Substitutions in a nanobody directed at a DUF4031 domain-containing protein

The surface covered by the binder, on a DUF4031 domain-containing protein from Actinomycetes, consisted of two helical segments and an adjoining loop, with exposed valine and leucine side chains bordered by charged residues. The binder was a nanobody (VHH) of 119 residues. All structures and binding effects described here were computational predictions, not measurements.

Target sequence: MAVLIDPPSWPGPGGLLWSHLVSDGCYEELHEFARRLGVPERAFDRDHYDVPETVYGRAVLLGAEPVSSRELVRRLRAAGLRRPKFRSPAGQPPRFPAGRPPRSSGG

Starting nanobody: EVQLVESGGGLVQPGGSLRLSCAASGRTSSLDIAGWFRQAPGQEREFVALIELSNGITDYSDSAKGRFTISRDNAKNTVYLQMNSLKPEDTGVYFCAAIQIRGGYKRYWGQGTQVTVSS

Backbone model:
């Protein structure tokens, strides 16, 4: 199992930069890593978790290998775990690696 | 190559304090993050605390927040874990870890130091 993370570079909620967290082994391993990291399951988006810069250091210390976004996608695809959208609605950008966590609906 | 040596473990009563040290030697200038894990018998290692060595940013597990403080002395290539208000559930082997990111990912481990919190 190898869990991978790219540098926090994507703007997202909280005015923070965000990373993507993936596994090149299996989704079950990724979910267990995220649980230990304290990242909620709702942050999972088909093939990755979105991780804020405030958690990046913990992820790396726990064993997530820092790689470029390009390398992250390459290894995810080579493992057969890449789950991009098959068809995007008009005007929407490609989902990964630019995705960010879905927001909860406001009350 | 980097070598990490922990010290400061021991037997302490509940409510007591210990200060752990992790001394790094070798090519320490390549290290970016240092931290502490612990492992109780029959359990996986769990994260306790970390510090980013260039900027001093810290992070703590929920169980460590408010009781433990990680700090560094870059001149001595040493990282400390001050543990206060110790509880029996803090018992375990405490491992220092250090991370190189620049020049390729590498994770280094110390050999561990035993902390036992018991009456």
């Amino acid at each position: 199992m190898a869990v991978l993370i790219d540098p926090p570079s994507w703007p997202g909620p909280g005015g923070l930069l965000w990373s993507h967290l993936v596994s090149d082994g299996c989704y079950e391993e990724l979910h267990e890593f995220a649980r230990r990291l304290g990242v909620p399951e709702r942050a999972f988006d088909r093939d990755h978790y979105d991780v804020p810069e405030t958690v990046y250091g913990r992820a790396v210390l726990l064993g997530a290998e820092p790689v470029s976004s390009r390398e992250l996608v390459r290894r995810l695809r080579a493992a057969g775990l890449r789950r991009p959208k098959f068809r995007s609605p008009a005007g929407q950008p490609p989902r990964f690696p630019a995705g960010r966590p879905p927001r909860s609906s406001g009350g | 190559e980097v070598q990490l040596v922990e010290s400061g473990g021991g037997l302490v009563q509940p409510g007591g304090s210990l200060r752990l040290s992790c001394a790094a030697s070798g090519r320490t200038s390549s290290l970016d993050i240092a931290g502490w894990f612990r492992q109780a018998p029959g359990q996986e290692r769990e994260f306790v605390a970390l510090i980013e060595l260039s900027n001093g940013i810290t992070d703590y597990s929920d169980s460590a927040k408010g009781r433990f403080t990680i700090s560094r002395d870059n001149a001595k290539n040493t990282v400390y874990l001050q543990m206060n208000s110790l509880k029996p559930e803090d018992t375990g082997v405490y491992f220092c870890a250090a991370i190189q990111i620049r020049g390729g990912y590498k994770r280094y481990w110390g050999q561990g130091t035993q902390v036992t919190v018991s009456s």

Numbering ran sequentially along each chain, without an antibody scheme. In the starting model, all three complementarity-determining regions (CDRs) and several framework residues met the target, mostly between its Gly57 and Pro66. Each variant was made from, and compared with, the best design up to that point, termed the current lead.

(1) Leu50Trp+Asp59Gln altered two CDR2 residues. Leu50 had rested against target Gly57, Arg58 and Leu61, and Asp59 had formed a salt bridge with that arginine. The variant was predicted to bind far less avidly than the starting design. It could not be placed reliably on the target, and the effect of added bulk could not be separated from that of the lost charge.

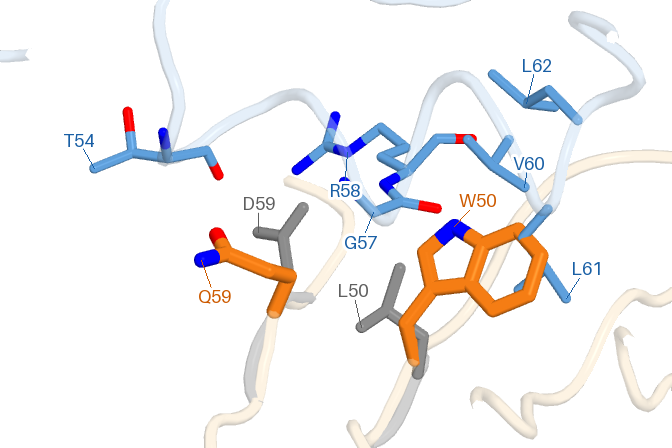
Leu50Trp+Asp59Gln laid onto the earlier pose, with old side chains in gray, new ones in orange and target residues, including Gly57, Arg58 and Leu61, in blue. Each close-up shows one of several predicted models, with close polar atoms joined by dashes; the text follows the consensus of the predictions, so the two can differ.

(2) Gly35Asp+Ile99Val changed a CDR1 glycine that grazed target Leu61 and a CDR3 isoleucine that lay against target Val60 and Leu61. Binding was expected to be much weaker than with the current lead. No dependable pose emerged. A carboxylate beside a nonpolar patch was a plausible cause, although this pair did not isolate it.

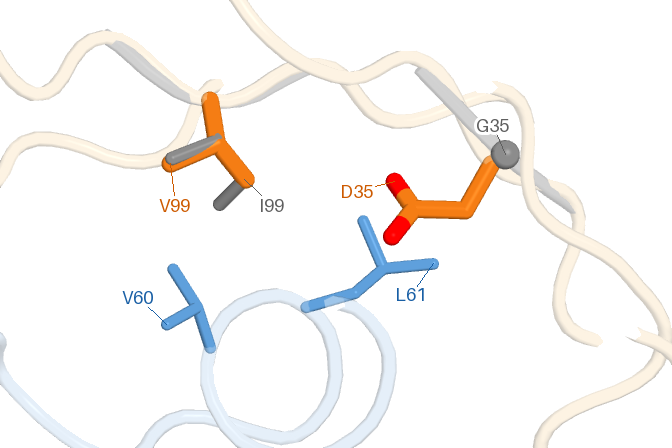
Gly35Asp+Ile99Val laid onto the earlier pose, beside target Val60 and Leu61.

(3) Asp59Leu replaced the salt-bridge partner of target Arg58 with a nonpolar residue of similar shape. The computed interface became much weaker, with no well-defined binding mode. Leucine apparently offered nothing in this setting to make up for the ion pair.

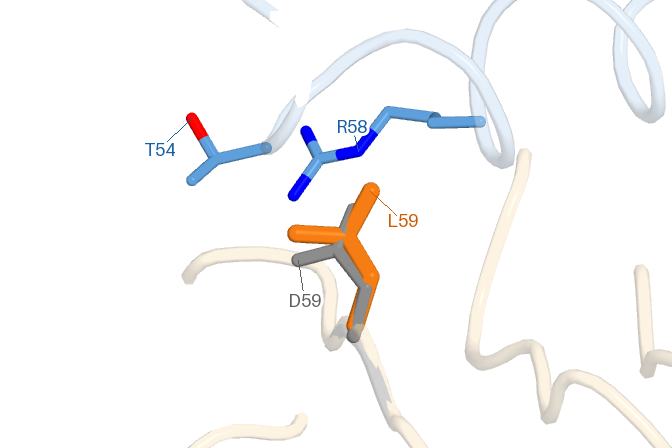
Asp59Leu superimposed on the earlier pose, near target Thr54 and Arg58.

(4) Ser54Arg changed a CDR2 serine that had no persistent contact with the target. The variant was predicted to bind more avidly and became the current lead. The arginine made no lasting contact either, so the contacts did not explain the gain.

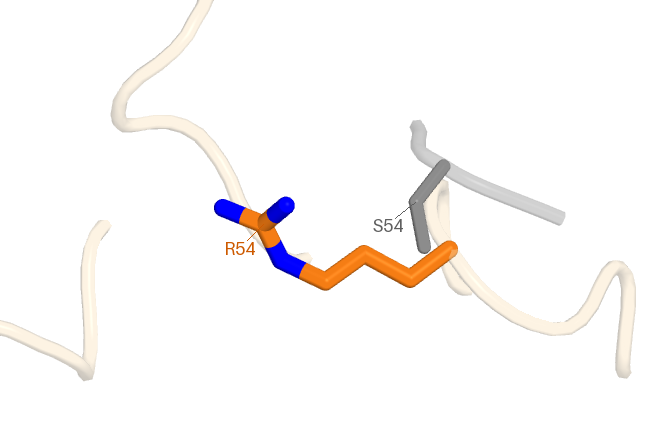
Ser54Arg, with no target residue close enough to be drawn.

(5) Ala34Met enlarged a CDR1 residue that did not steadily touch the target. Tighter binding was expected, and this variant, which also carried Arg54, became the current lead. Met34 did not engage the target, but binder Glu52 gained a hydrogen bond to the backbone of target Gly57. The methionine may have acted indirectly, by adjusting the packing beneath the binding loops.

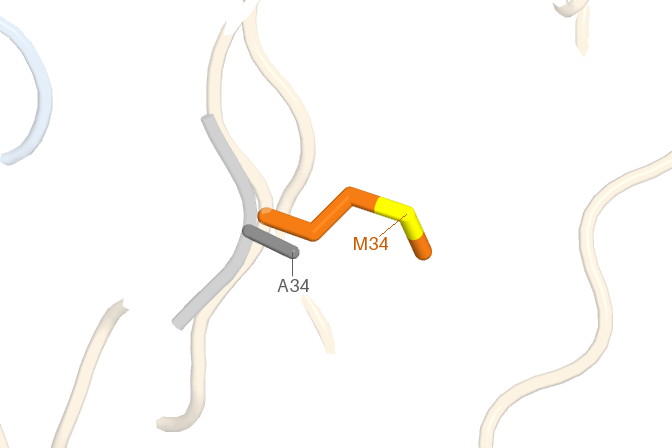
Ala34Met, with no target residue within drawing range.

(6) Asp59Gln+Arg107Leu removed two charges. Asp59 had packed and paired with target Arg58, while Arg107 in CDR3 had hydrogen-bonded to the backbone of target Leu61. The modelled interface became far weaker, and the binder's position was uncertain. Glutamine cannot form a salt bridge, nor leucine a side-chain hydrogen bond, so either loss may have contributed.

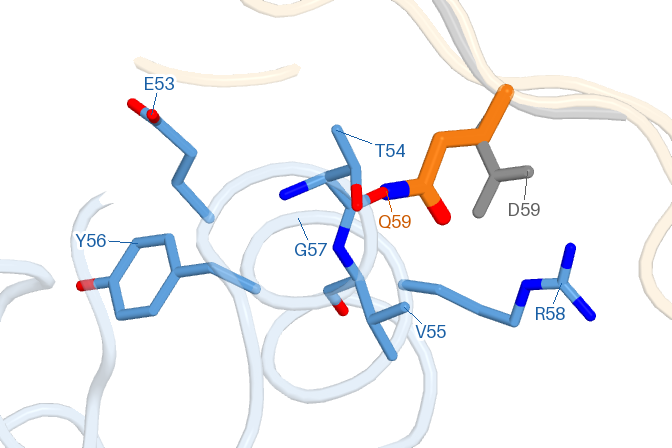
Asp59Gln laid onto the earlier pose, beside target Glu53 through Arg58.

(7) Asp59Thr+Arg107Tyr put hydroxyl-bearing side chains in place of the same partners of target Arg58 and Leu61. The variant was predicted to bind far less avidly than the current lead, and gave no reliable pose. Neutral hydrogen-bonding groups seemed a poor replacement at one or both sites.

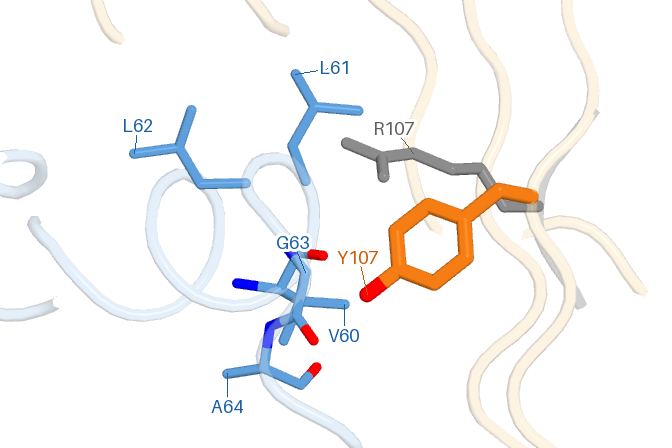
Arg107Tyr laid onto the earlier pose, beside target Val60 through Ala64.

(8) Ile99Val+Tyr105Met altered CDR3. Ile99 had contacted target Val60 and Leu61, and Tyr105 had hydrogen-bonded to the backbone of target Val60 while lying across target Glu65 and Pro66. Binding was expected to be about as tight as before, and the current lead was kept. Val99 retained only target Leu61, and Met105 only target Pro66. Binder Arg107 took up a hydrogen bond to the target Val60 backbone, which may have offset the losses.

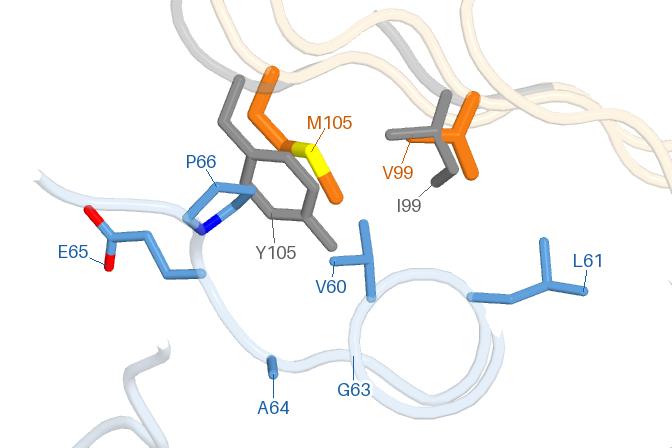
Ile99Val+Tyr105Met, with target residues including Val60, Leu61, Glu65 and Pro66.

(9) Ile99Leu exchanged the residue resting on target Val60 and Leu61 for its isomer. The predicted interface became much weaker, and no trustworthy pose was obtained. Since size and hydrophobicity hardly changed, shape was the likely cause: leucine branches farther from the backbone and may have crowded the site.

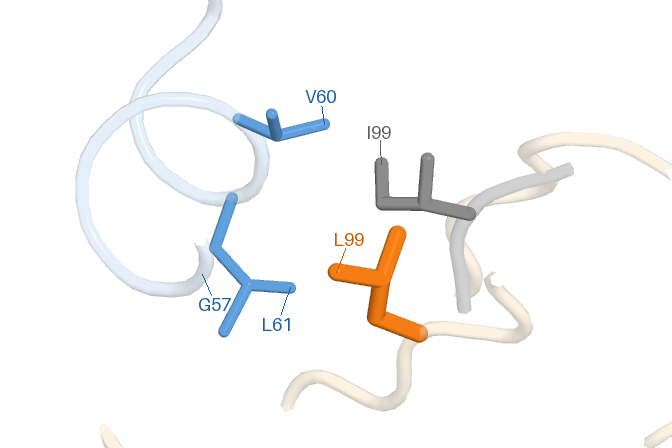
Ile99Leu, with target Gly57, Val60 and Leu61.

(10) Gly35Asp alone replaced the glycine that brushed target Leu61. The variant was predicted to bind far less avidly than the current lead, and lacked a settled pose. Aspartate probably introduced both bulk and a poorly solvated charge next to the leucine, which could also account for the result of variant 2.

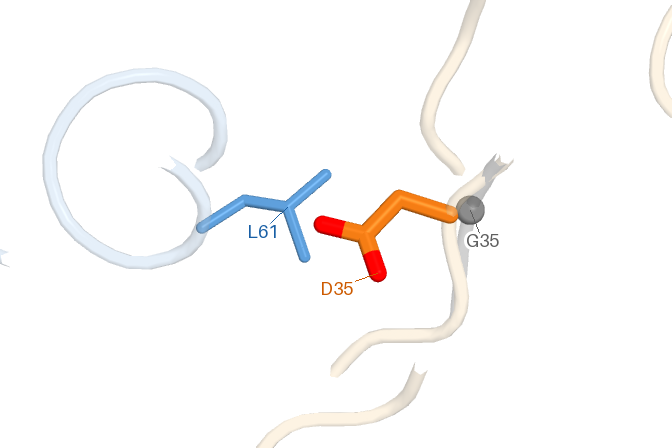
Gly35Asp superimposed on the earlier pose, next to target Leu61.

(11) Leu50Met changed the side chain covering target Gly57, Arg58 and Leu61. Roughly equal binding was expected, so the substitution was not adopted. Met50 covered the same residues, and binder Arg107 added packing against target Leu61 and a hydrogen bond to the target Val60 backbone. A flexible nonpolar chain of similar volume appeared to fill the same space.

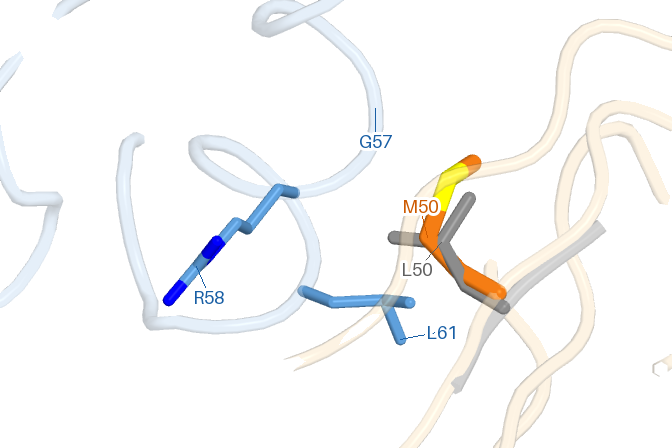
Leu50Met, with target Gly57, Arg58 and Leu61.

(12) Leu50Tyr+Glu52Thr replaced that same leucine together with the CDR2 glutamate bonded to the backbone of target Gly57. The computed interface became far weaker. Tyr50 kept the leucine's contacts and added a hydrogen bond to the target Thr54 backbone, but Thr52 made no stable contact. Binder Ile33 moved from target Gly57 to Leu61, and binder Phe47 lost its contact with that leucine. The new bond seemingly did not compensate, although neither substitution could be singled out.

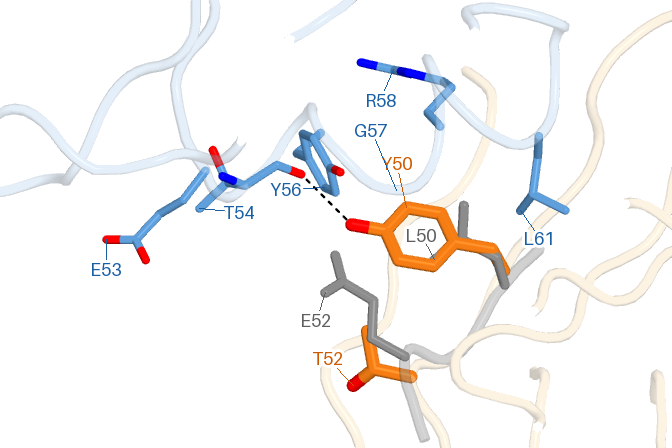
Leu50Tyr+Glu52Thr, with target residues including Thr54, Gly57, Arg58 and Leu61.

(13) Leu50Phe put an aromatic ring where leucine had met target Gly57, Arg58 and Leu61. The variant was expected to bind more weakly than the current lead. Phe50 reached the same residues and binder Arg107 gained contacts, but binder Ile33 and Phe47 changed as in variant 12, and binder Glu52 lost its hydrogen bond. The recurrence suggested that a rigid ring here disturbed its neighbours.

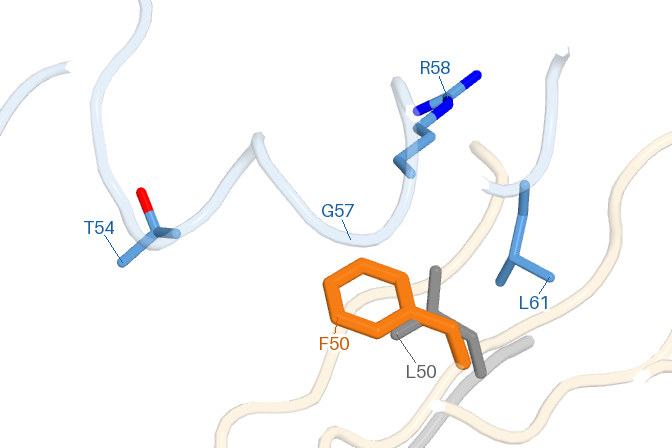
Leu50Phe, with target Thr54, Gly57, Arg58 and Leu61.

(14) Ile33Phe+Leu50Ile changed a CDR1 residue lying on target Gly57 and Val60, along with the leucine over target Gly57, Arg58 and Leu61. The variant was predicted to bind far less avidly than the current lead. Phe33 touched target Tyr56 and Gly57 but not Val60, Ile50 did not reach target Arg58, and the binder Glu52 hydrogen bond disappeared. Either new shape may have fitted the helix poorly.

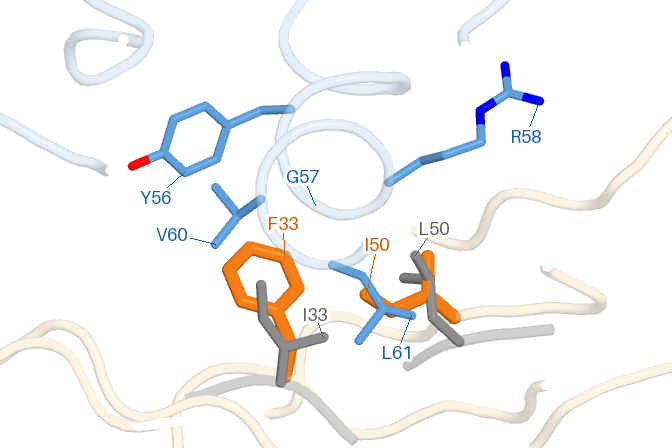
Ile33Phe+Leu50Ile, with target Tyr56, Gly57, Arg58, Val60 and Leu61.

(15) Ile33Met+Ile99Val replaced two isoleucines that shared target Val60 and also touched target Gly57 and Leu61, respectively. The modelled interface became neither clearly stronger nor weaker, and the current lead stood. Both new residues contacted target Leu61 but not Val60, and Met33 kept target Gly57. Binder Glu52 and Arg107 lost their hydrogen bonds, while binder Glu44 gained a salt bridge with target Arg35. Like charges also drew together, binder Glu44 with target Glu32 and binder Lys65 with target Arg58. Gains and losses may have cancelled.

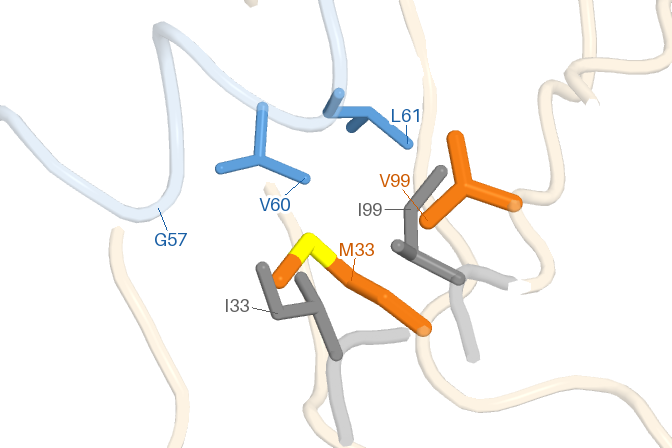
Ile33Met+Ile99Val, with target Gly57, Val60 and Leu61.

(16) Asp59Gln alone placed a longer, neutral amide where aspartate had paired with target Arg58. The variant was predicted to bind far less avidly than the current lead, and could not be positioned with confidence. The likely cause was an uncompensated loss of the salt bridge, perhaps compounded by extra length. This substitution may thus have sufficed to impair variants 1 and 6.

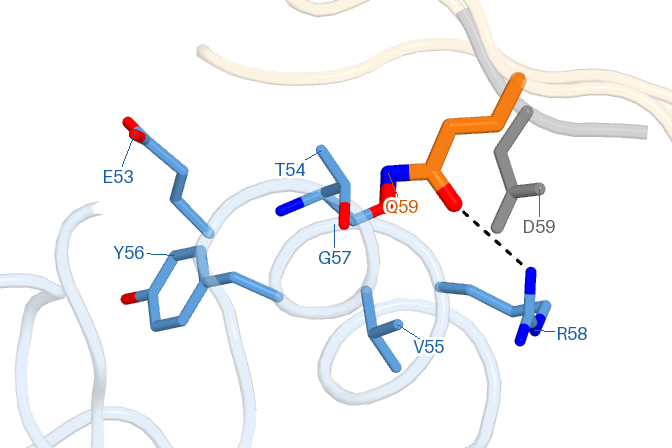
Asp59Gln, with target Glu53 through Arg58.

(17) Asp59Val+Ile99Ala replaced the partner of target Arg58 and shortened the side chain on target Val60 and Leu61. Tighter binding was expected, and the variant became the current lead, retaining Met34 and Arg54. Val59 only grazed target Thr54, and Ala99 made slight contact with target Val60 and Leu61. Binder Ile33 extended onto target Leu61 as binder Phe47 left it, and binder Glu44 paired with target Arg35, near the like-charged target Glu32. Hydrogen bonds from binder Glu52 and Tyr60 were lost. The compact side chains may have let the surfaces settle differently, making the bridge to target Arg58 dispensable, but neither could be credited alone.

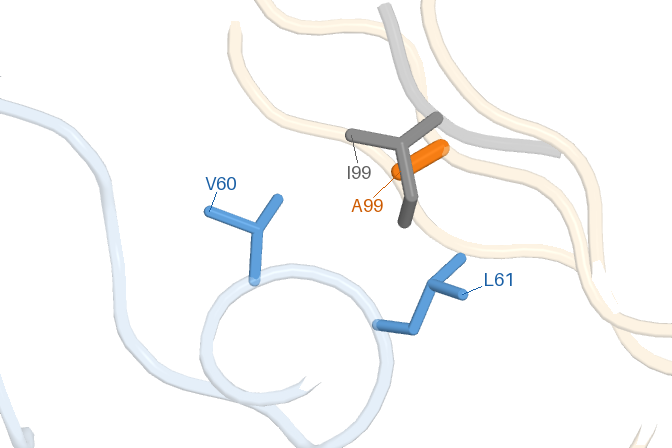
Ile99Ala, with target Val60 and Leu61.

(18) Ile33Gly removed the side chain spanning target Gly57, Val60 and Leu61. The predicted interface became much weaker. Gly33 scarcely reached target Leu61, and the binder shifted: its Phe47 moved from target Arg58 to Arg36 and Leu62, its Glu52 paired with target Arg58, and its Glu44 lost target Arg35. Nonpolar bulk at position 33 therefore appeared to anchor the pose.

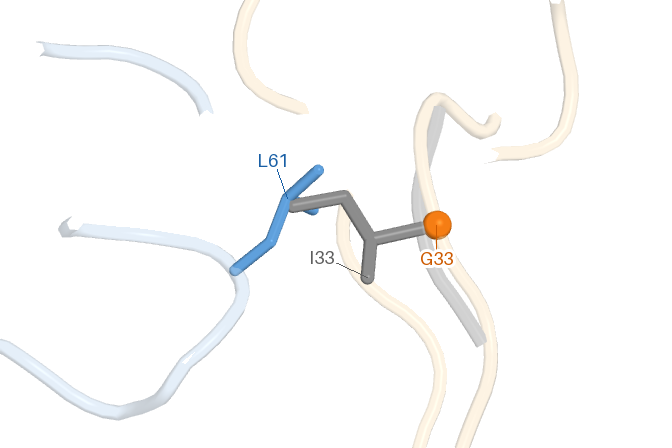
Ile33Gly beside target Leu61, with the old binder laid onto the new pose.

(19) Ile33Leu changed the branching of the same residue over target Gly57, Val60 and Leu61. The variant was predicted to bind about as well as the current lead, which was retained. Leu33 preserved these contacts, suggesting that aliphatic volume mattered more here than the position of the branch.

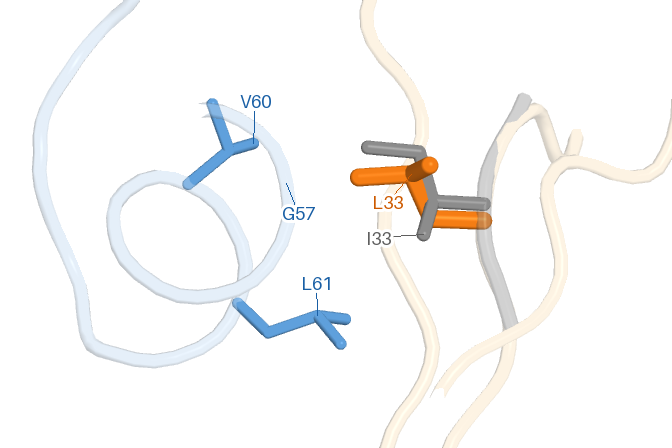
Ile33Leu, with target Gly57, Val60 and Leu61.

The best design overall was variant 17, carrying Ala34Met+Ser54Arg+Asp59Val+Ile99Ala. It was predicted to bind far better than the starting nanobody, and its interface was modelled with confidence.

Final sequence: EVQLVESGGGLVQPGGSLRLSCAASGRTSSLDIMGWFRQAPGQEREFVALIELRNGITVYSDSAKGRFTISRDNAKNTVYLQMNSLKPEDTGVYFCAAAQIRGGYKRYWGQGTQVTVSS

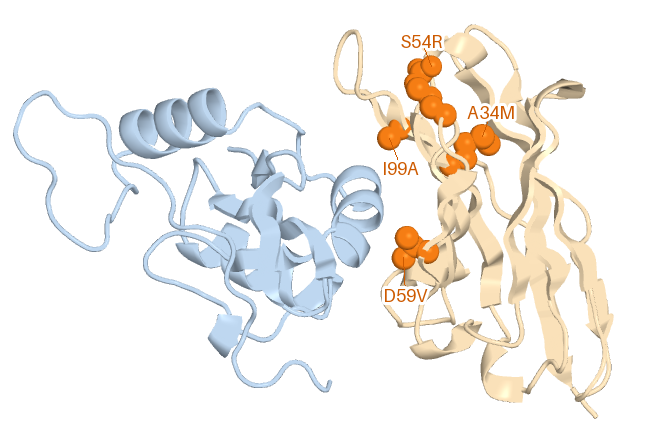
The whole final complex, with the target in pale blue, the binder in pale orange and the side chains that differ from the start as orange spheres.

Taken together, the predictions favored close nonpolar coverage of the target helix from Gly57 to Leu62. Binder positions 33 and 50 were best served by medium-sized, nonaromatic side chains: isoleucine or leucine at 33, and leucine or methionine at 50. The binder's unvaried Phe37, Phe47 and Ile101 extended this surface, and its Glu44 paired with target Arg35. Binder Tyr105 and Arg107 hydrogen-bonded to the target backbone where the helix ran into the loop, although methionine at 105 was tolerated alongside Val99. Binder Met34 and Arg54 were favored without steady contacts of their own.

The predictions disfavored glycine at binder position 33, aspartate in place of glycine at 35, aromatic rings at 50 and leucine at 99. Replacing binder Asp59 alone with leucine or glutamine was also costly, and giving up its salt bridge was favored only when valine at 59 was combined with alanine at 99.